# Designing a minibinder for a BlaI/MecI/CopY family regulator

The target is a bacterial transcriptional regulator of the BlaI/MecI/CopY family.

Target sequence: MEKYYFTFDPRQKGLRKIFGDLEADIMEILWSNGRLTVREVFEKLKHKRRIAYTTVMTVMTRLAQKEILRKIKDGNAFIYEPVLTREKFSQTTSQAVLDGLLADFSSPLLSQLVDSLEKEDPKKILELSKLITAKLKKQK

Starting binder sequence: SWADNLTEAEFNRIEELLQRIAAAAAEADADDDADLDFEEEDIEDLLRYMPYEEFKEFLRRLGGRYARRILRYAERRRAQ

Here is the predicted structure of the unmutated complex.
């Protein structure tokens, strides 16, 4: 729980809730393409945005220092790959955020979560009720 | 891009040099007694292939006394 390597911003969408824009783009490139060098990531990014090679290198080095990427020497080059799959990273991150919120849990927090879910999509309240019911049936 | 004109070996050399500079800069920030020497030939190699403005921006983002020492060298070199 206490070893988070990222800042959470709930106003952002998807990966950007956890990462800055550049980090999110880099992670998506690596999850989609497998292991790549900094040069290969840079080449894919420069079609999307104006960016310097050294900026990409610095960010990928920091992601490896945070153990979000694994840096591997392959001959005279360094290749980088995500430590977790996209799905496992998302699951682990969502669980960590949830655990953090529940650690300071109060009944008002639960009410706020239900209200927010109802505002977003009222059908999700019904889905949540079904999930809770299924969980309760599995209790011995 | 400037990288497009490099062989794979040349590019890997440049990347290795940039990562070495970044590591030395971090060491200098953590240790007041760190050796601030750098190989002038390595800087010349970087500047042969890498745009000066991009290398300057890299050094400015690193910051600290090691990066400033290299930046001052590169500026004197360019003024010639």
């Amino acid at each position: 729980m206490e070893k988070y390597y990222f800042t959470f911003d709930p106003r952002q969408k998807g990966l950007r809730k956890i990462f800055g824009d550049l980090e999110a783009d880099i992670m998506e490139i690596l999850w989609s393409n497998g292991r790549l060098t900094v040069r290969e990531v840079f080449e894919k990014l420069k079609h999307k945005r104006r960016i310097a090679y050294t900026t990409v290198m610095t960010v990928m080095t920091r992601l490896a220092q945070k153990e979000i990427l694994r840096k591997i020497k392959d001959g005279n080059a360094f290749i980088y790959e995500p430590v977790l799959t996209r799905e496992k990273f998302s699951q682990t991150t969502s669980q960590a955020v949830l655990d953090g919120l529940l650690a300071d849990f109060s009944s008002p927090l639960l009410s706020q979560l239900v209200d927010s879910l109802e505002k977003e999509d009222p059908k999700k309240i019904l889905e949540l009720s079904k999930l809770i019911t299924a969980k309760l049936k599995k209790q011995k | 891009s400037w990288a497009d004109n490099l062989t794979e070996a040349e590019f890997n050399r440049i990347e290795e040099l940039l990562q070495r500079i970044a590591a030395a800069a971090a060491e200098a920030d953590a240790d007041d007694d760190a050796d601030l020497d750098f190989e002038e030939e390595d800087i010349e190699d970087l500047l042969r292939y890498m745009p000066y403005e991009e290398f300057k921006e890299f050094l400015r983002r690193l910051g600290g006394r090691y990066a400033r020492r290299i930046l001052r060298y590169a500026e004197r070199r360019r003024a010639q």

Every structure and every shift in binding described here is a computer prediction, not a measurement.

1. What I14V and Q19A together do to predicted binding is weaken it. Both sit on the binder's first helix, where I14 makes no steady contact, while Q19 hydrogen bonds to the target's K71 and Y80 and rests against its F78. Alanine is too short to do any of that, which makes it the likelier culprit. The variant cannot be placed on the target with confidence, however, and neither change is tested alone.

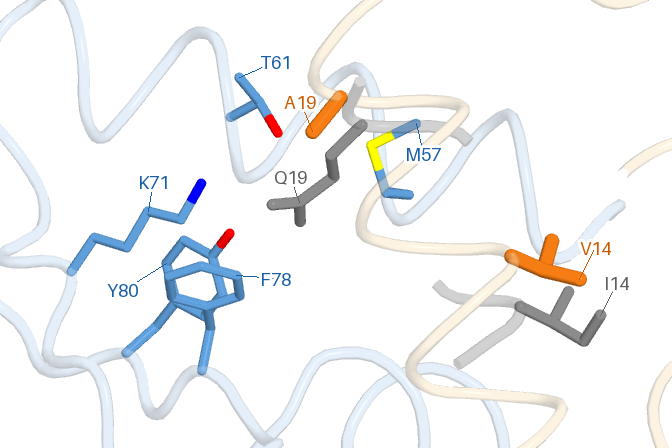
Q19A and I14V near the target's M57, K71, F78 and Y80, with old side chains gray, new ones orange and target residues blue. Here and below, any dashes link polar atoms that lie close in one sampled model; the discussion ignores those that don't recur across predictions.

2. The variant with E15A and R61Q is one to drop, as it is predicted to bind worse. On the binder's first helix, E15 lies against the target's V38 and Y53 and hydrogen bonds to the tyrosine. On its third helix, R61 hydrogen bonds to the target's T54 and T55. Alanine has no polar group to offer and glutamine has less reach than arginine, so either could contribute. No reliable pose emerges to tell them apart.

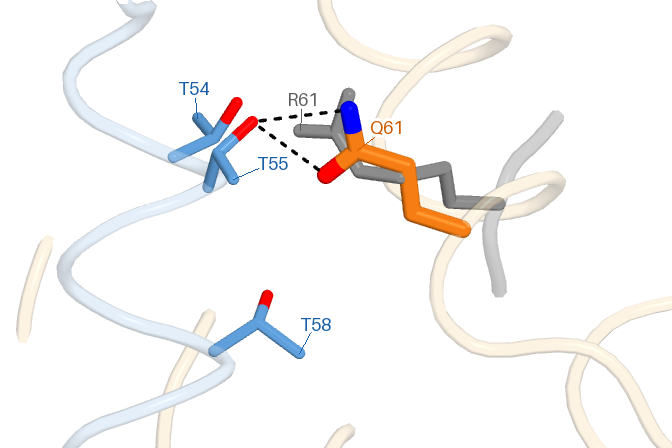
R61Q beside the target's T54, T55 and T58.

3. Swapped into the working design, L6E and E8V severely impair predicted binding. Both positions engage the target's R39: the binder's L6, in the opening loop, through a backbone hydrogen bond, and E8, on the first helix, through a salt bridge. Valine cannot pair with a charge, and a glutamate at position 6 apparently does not compensate. Where this variant would sit is uncertain.

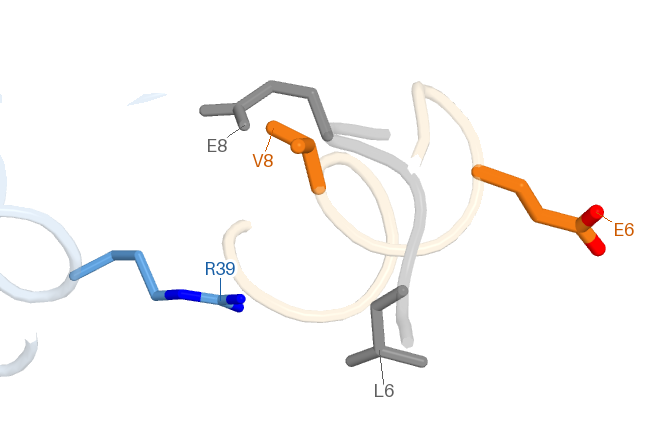
E8V and L6E beside the target's R39.

4. A3D with F11D appears detrimental to predicted binding. The binder's A3 makes a backbone hydrogen bond to the target's R39 from the opening loop, and F11, on the first helix, lies against the target's R39 and Y53. Acids near an arginine may sound attractive, but aspartate cannot replace the broad surface of a ring and is costly to bury. That reading is an inference, since the complex has no dependable model.

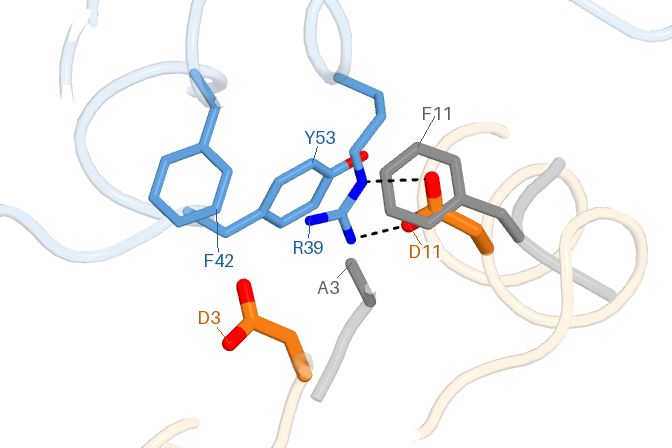
F11D and A3D with the target's R39, F42 and Y53.

5. What A3V and Q19M do, by prediction, is strengthen binding. The binder's V3 keeps the backbone bond to the target's R39 and now nestles against R39, F42 and Y53. M19 gives up glutamine's hydrogen bonds and settles on the target's M57, while the binder's E54 gains a hydrogen bond to the target's T54. Both new side chains add nonpolar contact, which plausibly outweighs the lost bonds, though their shares are unknown. The pair joins the working design.

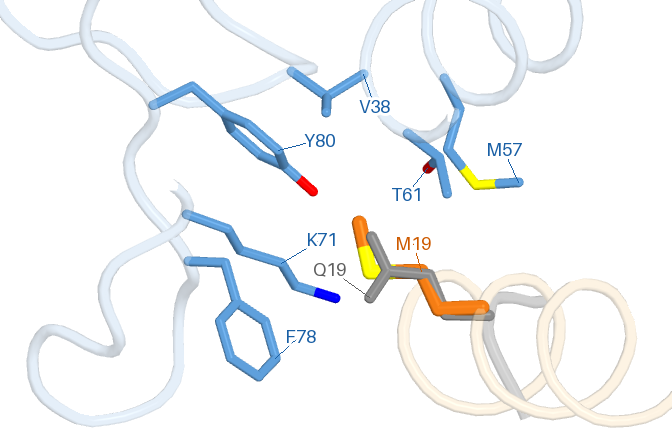
Q19M among the target's V38, M57, T61, K71, F78 and Y80.

6. The variant carrying V3M and E54F is a discard, with far worse predicted binding and no convincing pose. The binder's E54, on the third helix, fits against the target's A52 and T54 and hydrogen bonds to the backbone of Y53 and T54, as well as to the T54 side chain. Phenylalanine can accept none of those bonds. Methionine may also be too long for the spot that V3 fills.

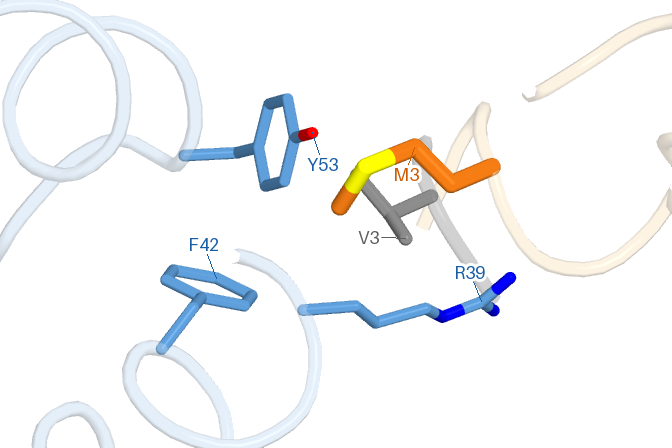
V3M next to the target's R39, F42 and Y53.

7. Introduced into the working design, E15D and A23D boost predicted binding. On the binder's first helix, D15 keeps the hydrogen bond to the target's Y53 but no longer leans on it, and D23 just reaches the target's K71, where alanine had no steady contact. The binder's F58 loses contact with the target's M57. An acid near lysine may help, as may a shorter, less flexible partner for the tyrosine, but the contacts do not clearly explain the gain. Both changes stay.

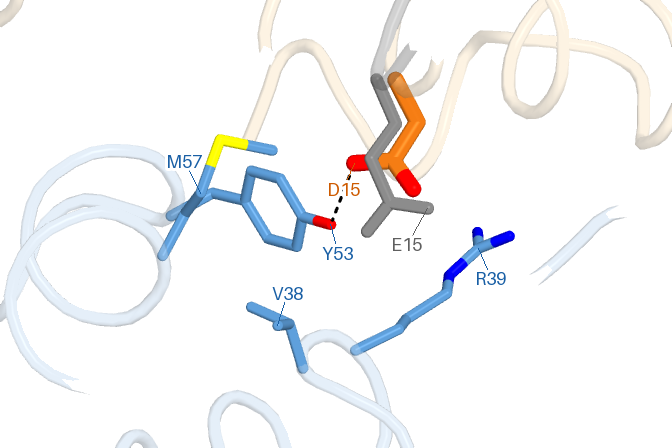
E15D with the target's V38, R39, Y53 and M57.

8. S1W with E54K looks highly detrimental to predicted binding, leaving the binder's placement unresolved. The binder's S1 only grazes the target's F42 from the tip of the chain, so it has little to lose, although tryptophan could crowd the area. The stronger suspect is position 54. Lysine reverses the charge and donates hydrogen bonds, whereas the target's backbone at Y53 and T54 seems to need an acceptor.

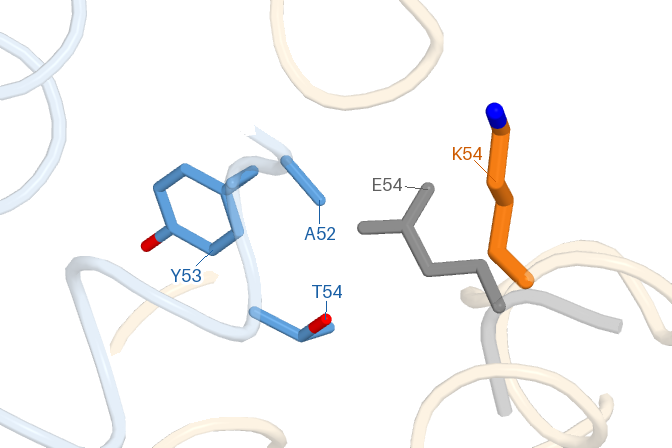
E54K at the target's A52, Y53 and T54.

9. What E54F and R61L do to predicted binding is weaken it sharply, and no trustworthy pose is found. Phenylalanine again removes the carboxylate that holds the target's Y53 and T54. Further along the binder's third helix, R61 lies against the target's T55 and T58 and has a backbone hydrogen bond with the target's R62. Leucine may fit poorly there, but E54F is the change shared with the large loss in round 6.

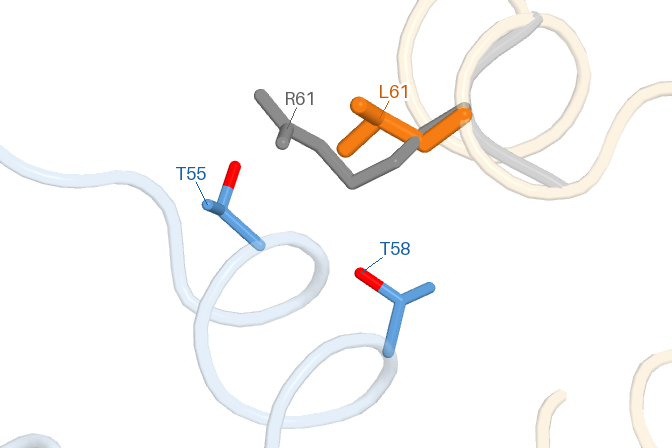
R61L by the target's T55 and T58, with the variant laid onto the earlier design's pose.

10. The A26L variant is a keeper, predicted to bind the target better. Alanine at this point on the binder's first helix hardly reaches the target's Q65, while leucine sits snugly against it. Elsewhere, the binder's E8 regains its salt bridge to the target's R39, and V3 loses its backbone bond to that arginine. This change stands alone, so it earns the credit, probably by filling space that alanine leaves empty.

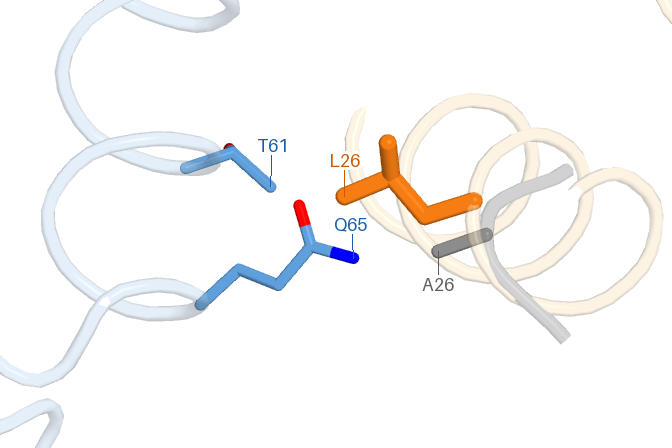
A26L beside the target's T61 and Q65.

11. Placed in the working design, D15E and L26K impair predicted binding. The binder's E15 hydrogen bonds to the target's Y53 and leans on it again, K26 still lies against the target's Q65, and V3 recovers contacts with the target's R39. However, the binder loses a salt bridge now present between its D23 and the target's K71, and a backbone bond between its L62 and the target's R62. Lysine might draw the nearby D23 away, though either change could be responsible.

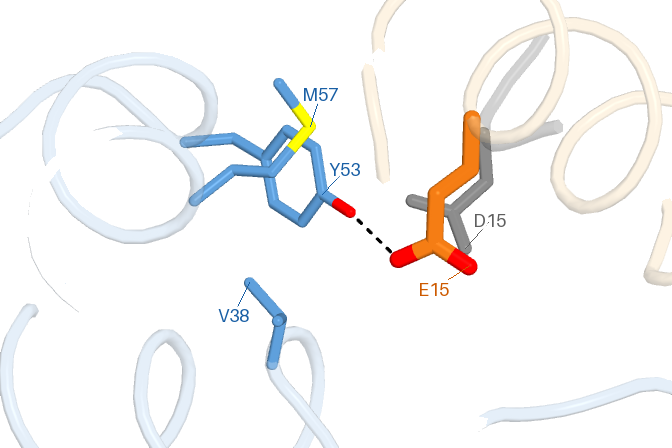
D15E with the target's V38, Y53 and M57.

12. N5R with M50V appears beneficial to predicted binding. Both lie in binder loops. Position 5 has no steady target contact before or after, and valine gives up the faint touch that M50 has on the target's T54. The binder's R61 also stops resting on the target's T58. These contacts do not account for the improvement, but both changes are carried forward.

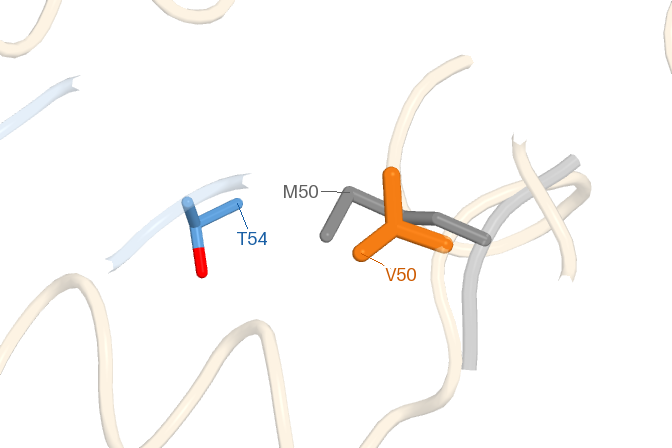
M50V near the target's T54.

13. What L18F does to predicted binding is weaken it greatly. From the binder's first helix, phenylalanine meets the same target residues as leucine, T54 and M57. Around it, the binder's M19 picks up the target's Y80 and R61 regains the target's T58, but the binder's F58 comes off M57. The likely trouble is fit: a larger, rigid ring may displace its neighbors from a site that leucine already fills. Extra contacts can accompany a worse design.

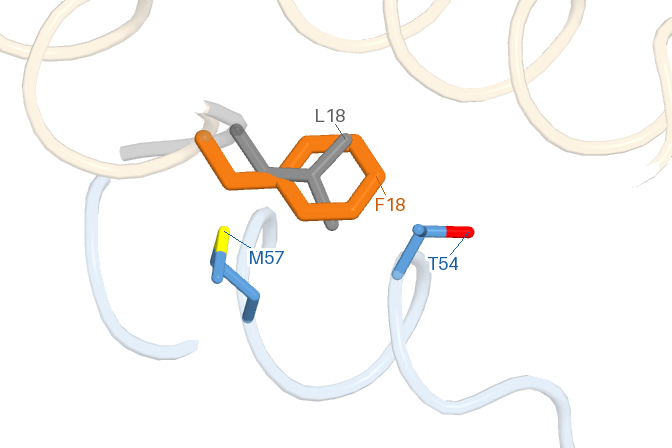
L18F against the target's T54 and M57.

14. The variant with A24R and R61N brings no real gain or loss in predicted binding, so the working design stays as it is. Position 24, on the binder's first helix, has no steady contact either way. N61 loses arginine's contact with the target's T55 but keeps the backbone bond to the target's R62. The long side chain therefore seems dispensable, which points tentatively to E15A in round 2 and E54F in round 9.

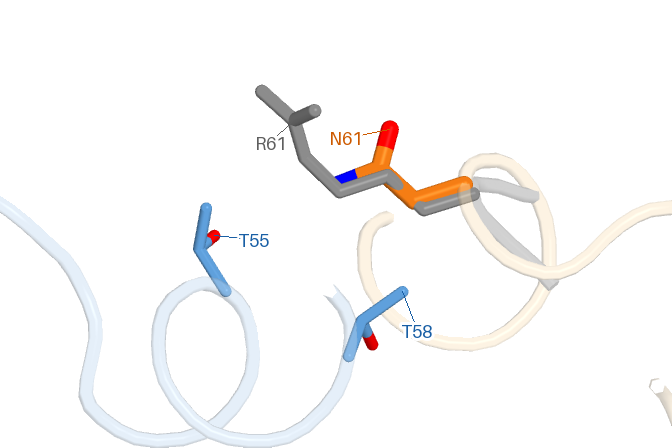
R61N beside the target's T55 and T58.

15. Swapped into the working design, W2R and V3Q badly impair predicted binding, and the pose becomes uncertain. In the binder's opening loop, W2 rests on the target's Y53, and V3 on both F42 and Y53. Arginine and glutamine bring polar groups to this aromatic patch, probably covering it less well. The arginine could also be repelled by the target's nearby R39.

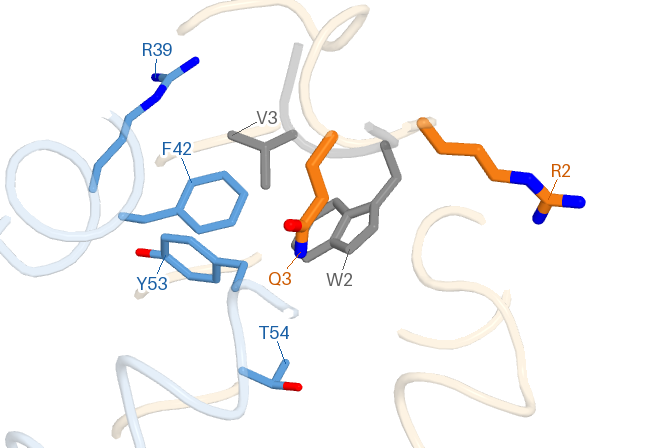
V3Q and W2R with the target's R39, F42, Y53 and T54, the variant laid onto the earlier design's pose.

16. D15I with E54D appears very damaging to predicted binding. Isoleucine cannot make the hydrogen bond that the binder's D15 forms with the target's Y53. Aspartate keeps the charge at binder position 54 but is one carbon shorter, and may fall short of the target's backbone at Y53 and T54. With two polar anchors altered and no reliable model of the complex, the blame cannot be divided.

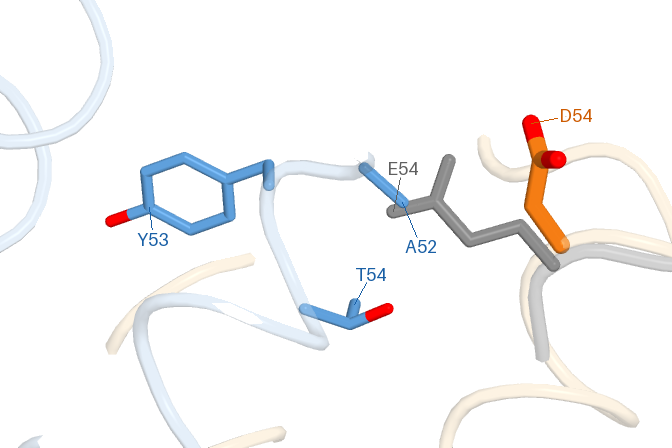
E54D at the target's A52, Y53 and T54, with the variant laid onto the earlier design's pose.

17. What A22P and E54N do to predicted binding is weaken it drastically, with no clear bound arrangement. The binder's A22 only brushes the target's T61, but proline is liable to kink the first helix, which carries much of the interface. Asparagine at binder position 54 is both shorter than glutamate and uncharged, so it may hold the target's Y53 and T54 poorly. Either could be enough.

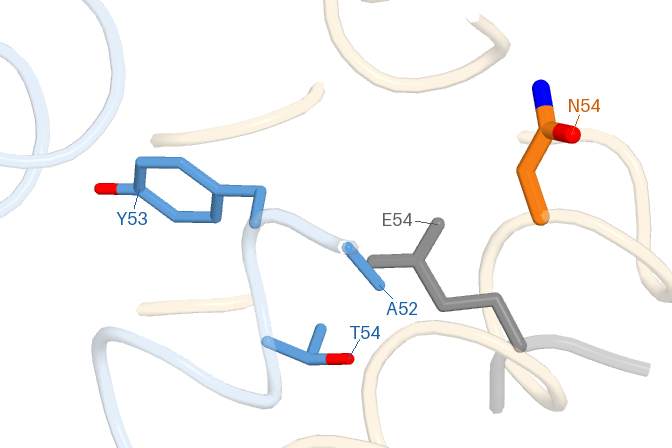
E54N at the target's A52, Y53 and T54, with the variant laid onto the earlier design's pose.

18. The variant with W2N and L62K is one to set aside, predicted to bind far worse and lacking a credible pose. Asparagine removes the large ring that the binder's W2 lays on the target's Y53. The binder's L62, on the third helix, has a backbone hydrogen bond with the target's R62. Lysine could in principle keep that bond, but it puts a positive charge near the arginine. Position 2 is a recurring suspect, having also changed in round 15.

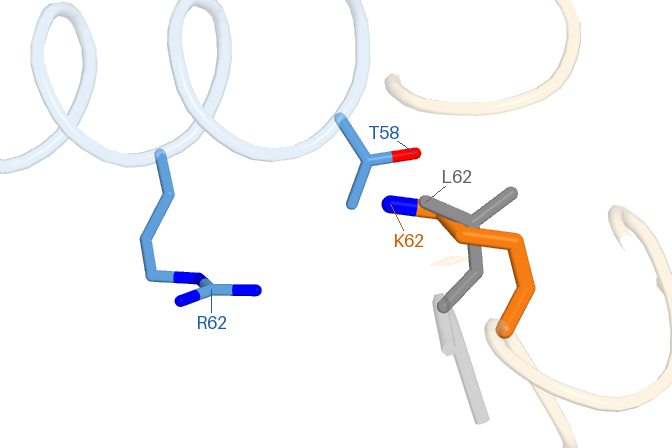
L62K near the target's T58 and R62.

The best design overall is the one from round 12, carrying A3V, N5R, E15D, Q19M, A23D, A26L and M50V. It is predicted to bind far better than the starting design, and its interface is modelled with confidence.

Final binder sequence: SWVDRLTEAEFNRIDELLMRIADAALEADADDDADLDFEEEDIEDLLRYVPYEEFKEFLRRLGGRYARRILRYAERRRAQ

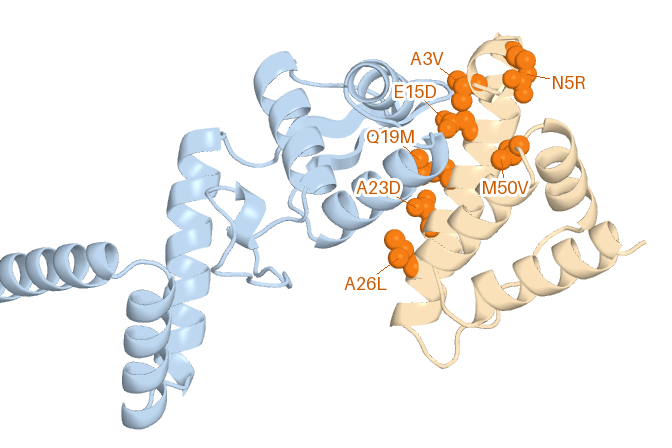
The final complex, with the target pale blue, the binder pale orange and side chains that differ from the start as orange spheres.

For this target, the predictions favor nonpolar cover at a well-matched size. The binder's W2, V3 and F11 gather around the target's Y53, with F42 and R39 alongside. The binder's L18 and F58 cover the target's T54 and M57, its M19 meets M57 and F78, and its L26 reaches T61 and Q65. The clearest evidence comes from the single changes, which favor leucine over alanine at 26 and over phenylalanine at 18.

The predictions also favor well-placed acids. Binder position 54 seems to need glutamate to hold the target's Y53 and T54: every replacement fares far worse, although each comes with a second change. The binder's D15 hydrogen bonds to the target's Y53, while D4, E8 and D23 pair with the target's K46, R39 and K71, respectively. Binder position 61 looks more forgiving, accepting asparagine with its backbone bond intact.

The predictions argue against polar replacements at binder positions 2, 3 and 11, extra bulk at 18, loss of the acids at 8, 15 and 54, proline within the first helix, and lysine at 26 or 62. Apart from position 18, these cautions rest on paired changes and remain inferences.